Minibinder design against the acyl-coenzyme A thioesterase THEM4

The binder covers one face of a beta sheet in THEM4, along with the neighbouring loops and the N-terminal tail. This surface mixes hydrophobic side chains with charged groups and exposed backbone. All structures and effects on binding described here are computed, not measured, and may be mistaken.

Target sequence: MDAPEEIVNDQPNNTCFGCSPHNASGLKMSFFELAPGQVESHCTIAPEHCGAPGVAHGGIQAVLLDEAMGMAITAGSEEEAYVVTVEFKLRYRRPVPVGVPLVVRGDLRRREGRDAWVEGAIVDTRGVRLTVAEARWRQIDPPEEAA

Starting binder, 94 residues: NEYYESNPLNFIRGEIEVFEVLEDGLLAAIIYRLRPGQYLLSIYILVPDKQGRQRYVLARVVPDLPSAEAARRRARELAEELAPEAEEVYREYQ

Predicted complex (target, then binder):
């Protein structure tokens, strides 16, 4: 069984806000790949990002989950691909507190043609899945080269 | 300036210092060194999926340990505690 590794994502044409090291304004989230298609990032959500008092804003949770699920698709691939979110569904099951250690996970479940189905979760230190997500992503052609 | 010190997102960075498989392959532990004197331990239940891929099911995180040795001791304690749950989760994935 191979050891988990930090994901290096330095594709020169990758402009993704969340994942690309080449997007100067991007989040550049730090991820580890535990197994093919299984990734996680450890984070603490700052209190300034609350929605309800002490609880992470739902939009902040969505950004974290979208990035983790996208990373699950692209991790370990040497091929350049343009993938986009097609459908993204969240279920906010329990409050996600700000100011405490959390794990944001992405898990690629299957590929079919150009599509990939992936799951995500924000998990607390007791292994409880506080917010869960599922998404369908699609590989698209590179942006057109104008003629 | 205090404006520039306010960071809207905080991501914990660290290096993997230890990776161990425990309880005859039912559990895995990862120990991250976040900074000197600060370690994070994650424990996972290992299950195969129907495609034969190993899946990591997060079971516990211990976020603040003073050394790799303390984290390894804690991992062994937790693995022993978690073994019955790991067996049950493994059966559910069969």
């Amino acid at each position: 069984m191979d050891a988990p590794e930090e994901i290096v994502n330095d594709q020169p044409n990758n402009t993704c806000f969340g994942c690309s090291p080449h997007n100067a304004s991007g989040l550049k989230m730090s991820f580890f790949e535990l197994a093919p298609g299984q990734v996680e990032s450890h984070c603490t959500i700052a209190p300034e990002h609350c929605g309800a008092p002490g609880v992470a804003h739902g939009g902040i949770q969505a950004v974290l989950l979208d990035e983790a699920m996208g990373m699950a698709i692209t991790a370990g691939s040497e091929e350049e691909a343009y993938v986009v979110t097609v459908e993204f569904k969240l279920r906010y099951r329990r409050p996600v507190p700000v100011g405490v250690p959390l794990v944001v996970r992405g898990d690629l479940r299957r590929r079919e043609g150009r599509d990939a189905w992936v799951e995500g979760a924000i998990v607390d230190t007791r292994g409880v899945r506080l917010t869960v997500a599922e998404a369908r992503w699609r590989q698209i052609d590179p942006p057109e080269e104008a003629a | 300036n205090e404006y520039y010190e306010s960071n809207p997102l905080n991501f914990i960075r660290g290096e993997i210092e230890v990776f161990e498989v425990l309880e005859d392959g039912l559990l895995a532990a990862i120990i991250y060194r976040l900074r000197p004197g600060q370690y994070l331990l994650s424990i996972y239940i290992l299950v195969p999926d129907k495609q034969g891929r190993q899946r990591y099911v997060l079971a516990r995180v211990v976020p603040d340990l003073p050394s790799a040795e303390a984290a390894r001791r804690r991992a062994r304690e937790l693995a022993e505690e978690l073994a019955p749950e790991a067996e049950e989760v493994y059966r559910e994935y069969q």

Each round is compared with the working design, the best one so far. Residues belong to the binder unless marked as the target's.

1. Arg55Tyr, in strand 4, is predicted to be very harmful. Arg55 packs against target Gln38 and forms a salt bridge with target Asp107, despite the like charge of target Arg109 nearby. With tyrosine, the binder has no reliable modelled placement. A neutral ring cannot replace the ion pair, which may explain the loss. Arg55 stays.

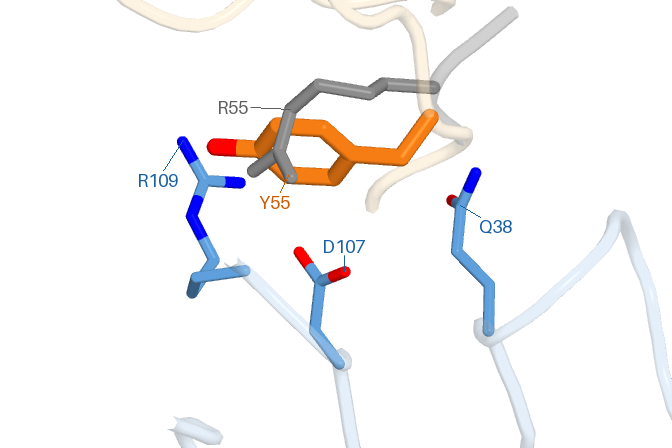
Arg55Tyr beside target Gln38, Asp107 and Arg109, with the old side chain gray, the new one orange and target residues blue. Only one of the repeated predictions is pictured each time, with dashes for its possible hydrogen bonds; the text counts only contacts that most of the models share.

2. Ile12Ala+Phe19Leu has a positive predicted effect. Loop residue Ile12 lies against target His42 and shares a backbone hydrogen bond with it, whereas alanine only grazes target Glu6. In strand 1, Phe19 covers target Met1, Ala3 and Pro4, but leucine finds no lasting partner. The binder shifts: Leu9 moves from target Leu27 and His49 to Cys43 and Thr44, and Arg13 reaches target Val8. Smaller side chains may permit a better overall fit, though neither change can be credited alone. Both enter the working design.

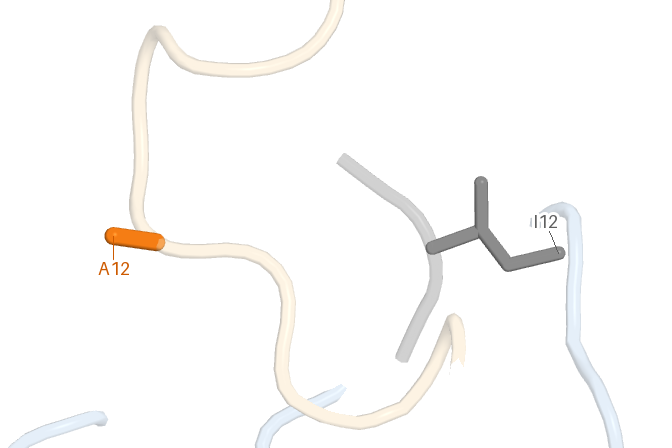
Ile12Ala, with no target residue near enough to be drawn.

3. Glu23Arg, in strand 1, is predicted to be harmful. Glu23 rests against target Met1 and hydrogen-bonds to its backbone. Arginine keeps neither contact, and the binder shifts. A carboxylate can accept a hydrogen bond at the chain's amino end, which a positive side chain probably suits poorly. The change is dropped.

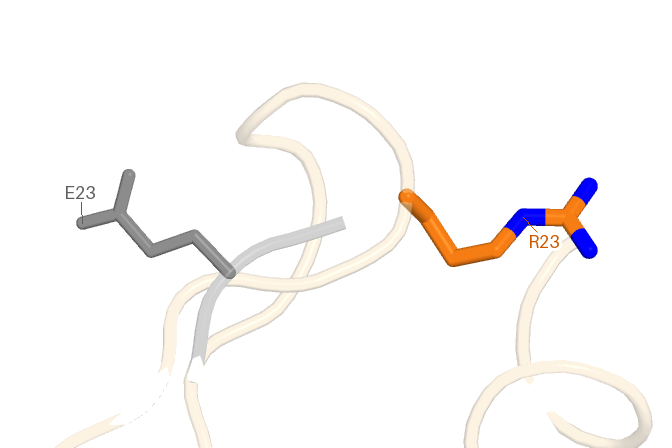
Arg in place of Glu23, with no target residue within drawing range.

4. For Tyr56Leu, in strand 4, the predicted effect is neutral. Leucine loses contact with target Ala35 but still packs against target Met1 and Leu34, and the backbone hydrogen bonds to target Gln38 and Arg105 persist. The aromatic ring therefore seems dispensable. With no gain, Tyr56 remains.

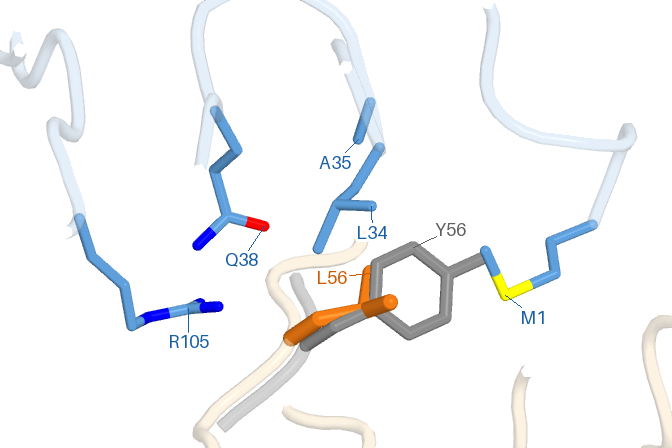
Tyr56Leu among target Met1, Leu34, Ala35, Gln38 and Arg105.

5. Arg53Gln, also in strand 4, is predicted to be harmless. Arginine only brushes target Pro36, while glutamine hydrogen-bonds to that residue's backbone. Elsewhere, Leu9 loses target Cys43. The new bond brings no net advantage, and the change is not kept.

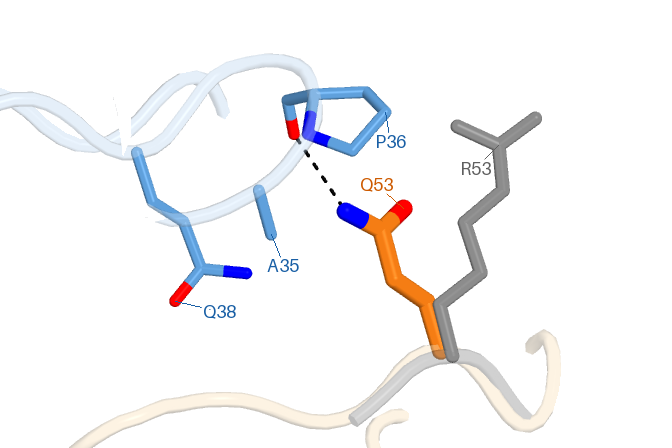
Arg53Gln near target Ala35, Pro36 and Gln38.

6. The predicted effect of Tyr44Asn+Arg60Met is strongly negative. From strand 3, Tyr44 packs against target Leu34 and Glu40 and hydrogen-bonds to the latter. Arg60, in strand 4, lightly touches target Thr125 and Arg126. The variant cannot be placed with confidence. Asparagine lacks tyrosine's reach and broad face, making it the likelier cause, but the changes are not tested separately. Both are discarded.

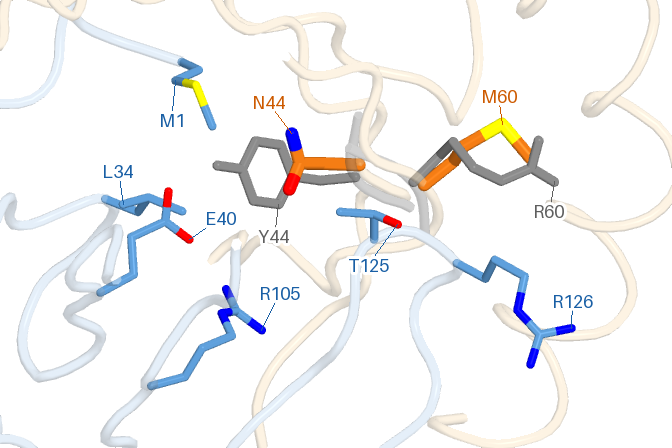
Tyr44Asn+Arg60Met with target Met1, Leu34, Glu40, Arg105, Thr125 and Arg126.

7. Arg13Ser, in the loop before strand 1, is predicted to be harmless. Arginine lies along target Glu6, Val8 and Asp10, forming a salt bridge with Asp10. Serine replaces all this with a hydrogen bond to target Glu6, so the ion pair appears to add little. The working design is unchanged.

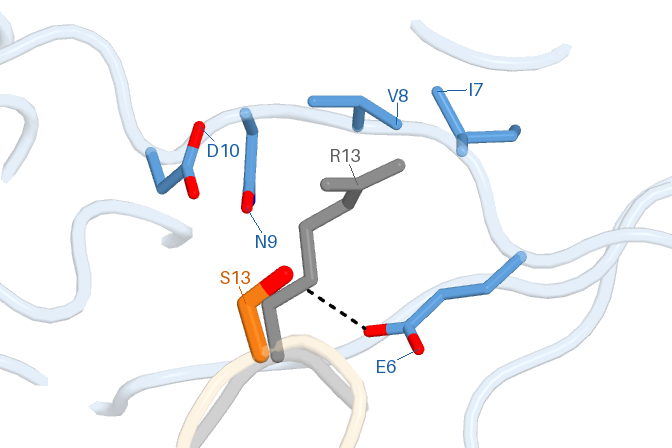
Arg13Ser beside the target segment from Glu6 to Asp10.

8. Arg13Gln has a neutral predicted effect. Glutamine also gives up the salt bridge, but packs against and hydrogen-bonds to target Glu6, and bonds to the backbone of target Ile7 and Asn9. Polar side chains of quite different lengths seem able to satisfy this part of the tail. Arg13 is retained.

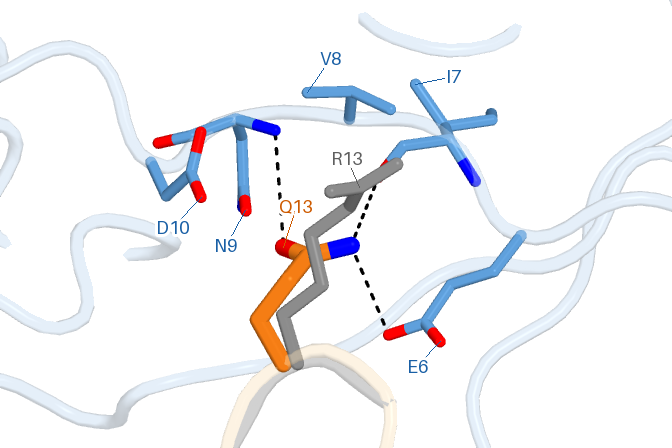
Arg13Gln with target Glu6, Ile7, Val8, Asn9 and Asp10.

9. Asn7Gln, earlier in the same loop, is predicted to make no real difference. Asparagine just reaches target Thr44, and the longer amide makes no consistent contact. There is apparently little to lose here, and the change is set aside.

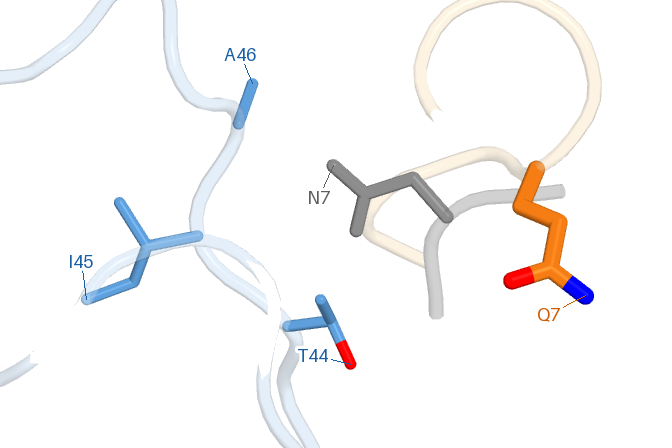
Asn7Gln near target Thr44, Ile45 and Ala46.

10. Glu23Tyr+Tyr56Trp is predicted to be severely harmful. Both original residues touch target Met1, and Tyr56 also meets target Leu34 and Ala35. No dependable binding arrangement emerges for the variant. Losing the carboxylate could contribute, as suggested by round 3, and so could crowding by the larger tryptophan. The two effects cannot be separated, and neither change is kept.

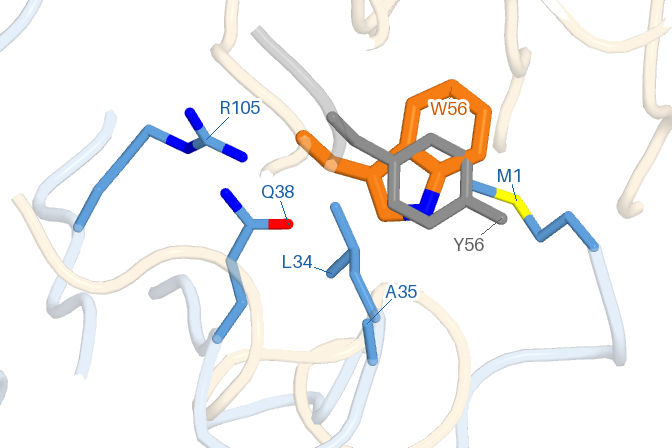
Tyr56Trp with target Met1, Leu34, Ala35, Gln38 and Arg105.

11. Leu40Phe, in strand 3, is predicted to be harmless. Either hydrophobic side chain packs against target His42, so the ring gains no new partner. Meanwhile, Leu9 trades its packing on target Cys43 and Thr44 for a backbone hydrogen bond with Thr44, and Arg13 loses target Val8. Leu40 stays.

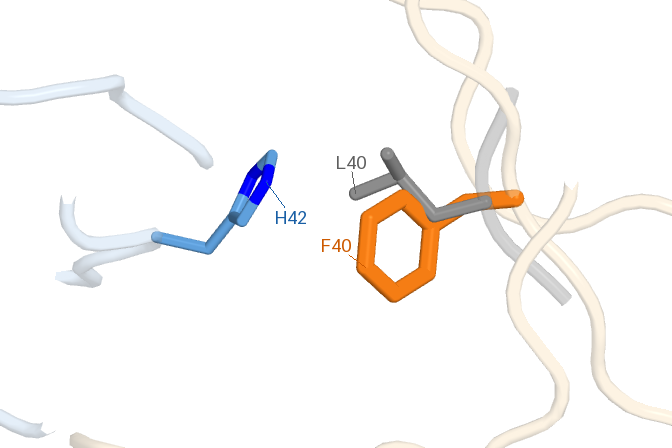
Leu40Phe next to target His42.

12. With Asn7Leu+Leu9Pro, the predicted effect is neutral. Position 7 loses its faint touch on target Thr44, and proline gives up Leu9's packing against target Cys43 and Thr44. Neither new residue engages the target steadily, suggesting that this stretch of loop carries little of the interface. The pair is not adopted.

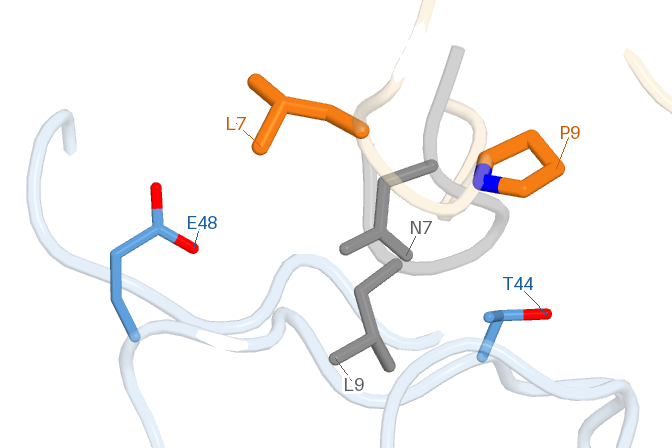
Asn7Leu+Leu9Pro with target Thr44 and Glu48.

13. Ile16Met, in the loop just before strand 1, is predicted to be helpful. Isoleucine packs against target Phe32, while methionine reaches both Phe32 and His42. Its longer, flexible side chain plausibly fits the two rings better. The gain comes even though Tyr32 loses its contact with target His42 and its hydrogen bond to target Glu40, and Leu9 leaves target Thr44. Met16 joins the working design.

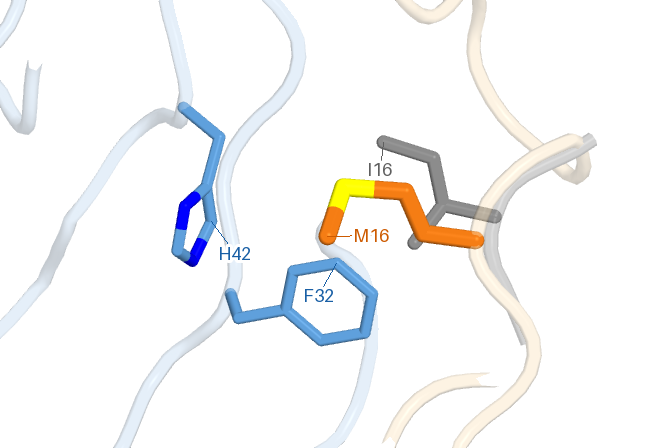
Ile16Met with target Phe32 and His42.

14. Phe11Tyr, in the same loop, is predicted to be harmless. By now Phe11 only skims target Ser30 and His42, and tyrosine similarly skims target Lys28, with no hydrogen bond from its hydroxyl. Ala28 also loses contact with target Met1. The change is not carried forward.

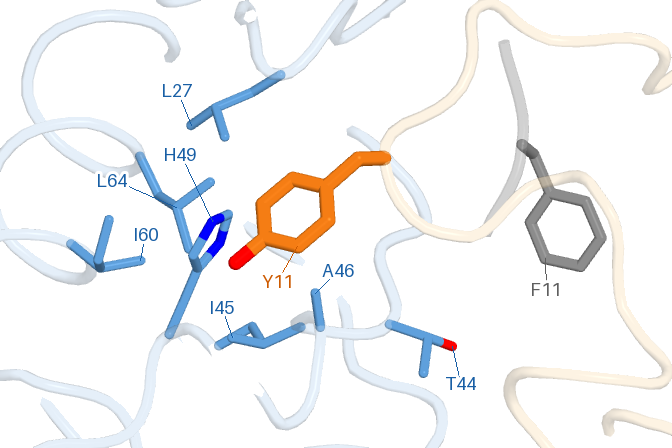
Phe11Tyr with target Leu27, Thr44, Ile45, Ala46, His49, Ile60 and Leu64.

15. Pro8Lys+Asn10Ser has no appreciable predicted effect. Pro8 packs against target Leu27 and Ile45, whereas lysine lies against target Lys28. Asn10's hydrogen bond to target Thr44 gives way to serine's bonds with target Ser41 and the backbone of target Ser30 and His42. Asn7 and Leu9 also find new partners. The loop seems to have several comparable arrangements, and the working design stands.

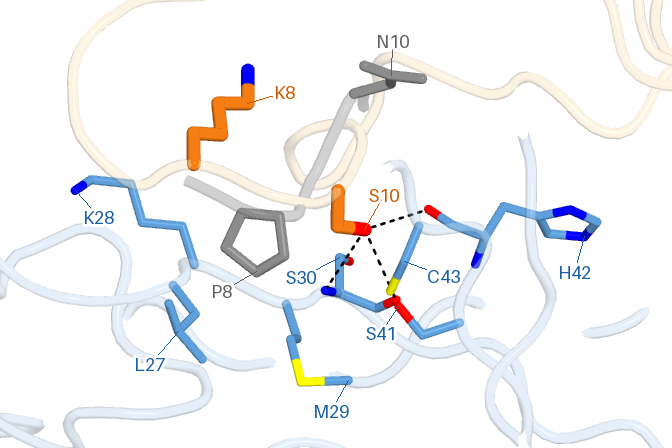
Pro8Lys+Asn10Ser with target Leu27 to Ser30 and Ser41 to Cys43.

16. The predicted effect of Ile30Val+Arg60Tyr is large and negative. Ile30, in strand 2, packs against target Met1 and Pro4. Arg60 now lies along target Arg126 and hydrogen-bonds to its backbone. Neither replacement holds a contact, and the binder shifts. Valine may be too short, and tyrosine may be unable to mimic arginine's bonding, but either could be responsible. Both changes are dropped.

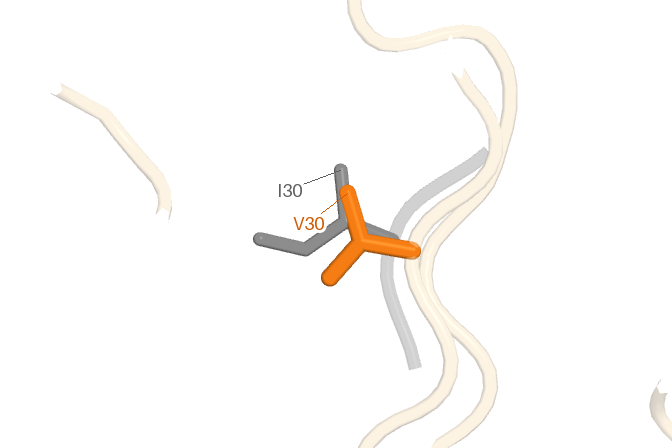
Ile30Val, with no target residue close enough to appear.

The best design overall comes from round 13 and carries Ile12Ala+Ile16Met+Phe19Leu. Its predicted binding is much better than that of the start, with a confidently modelled interface.

Final binder: NEYYESNPLNFARGEMEVLEVLEDGLLAAIIYRLRPGQYLLSIYILVPDKQGRQRYVLARVVPDLPSAEAARRRARELAEELAPEAEEVYREYQ

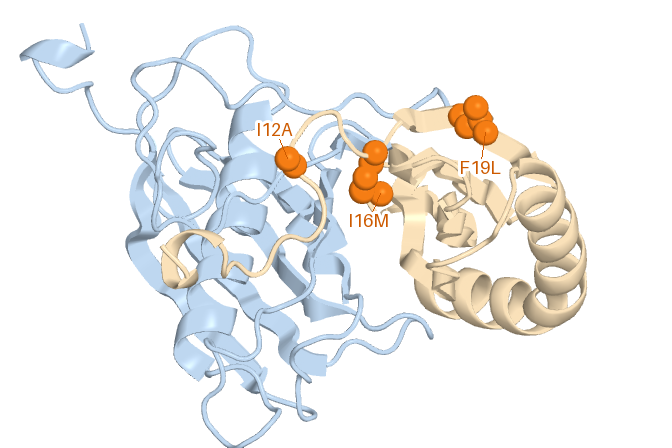
The final complex, with the target pale blue, the binder pale orange and side chains that differ from the start as orange spheres.

For this target, the predictions favor arginine at position 55 facing target Asp107, glutamate at 23 against target Met1, and methionine at 16 spanning target Phe32 and His42. They favor the smaller Ala12 and Leu19 as a pair. Tyr44, Ile30 and Arg60 are worth preserving, although the evidence comes only from paired changes. Strand 4 also supplies backbone hydrogen bonds through positions 56 and 61, and untested packing by Leu58 against target Val103, Arg105 and Val123.

Tyrosine or leucine serves at 56, leucine or phenylalanine at 40, and several polar residues at 13. Positions 7 to 11 and 53 tolerate the changes tried, but extra hydrogen bonds there bring no predicted gain. The predictions argue against tyrosine at 55 and arginine at 23, and against the combinations Glu23Tyr+Tyr56Trp, Tyr44Asn+Arg60Met and Ile30Val+Arg60Tyr.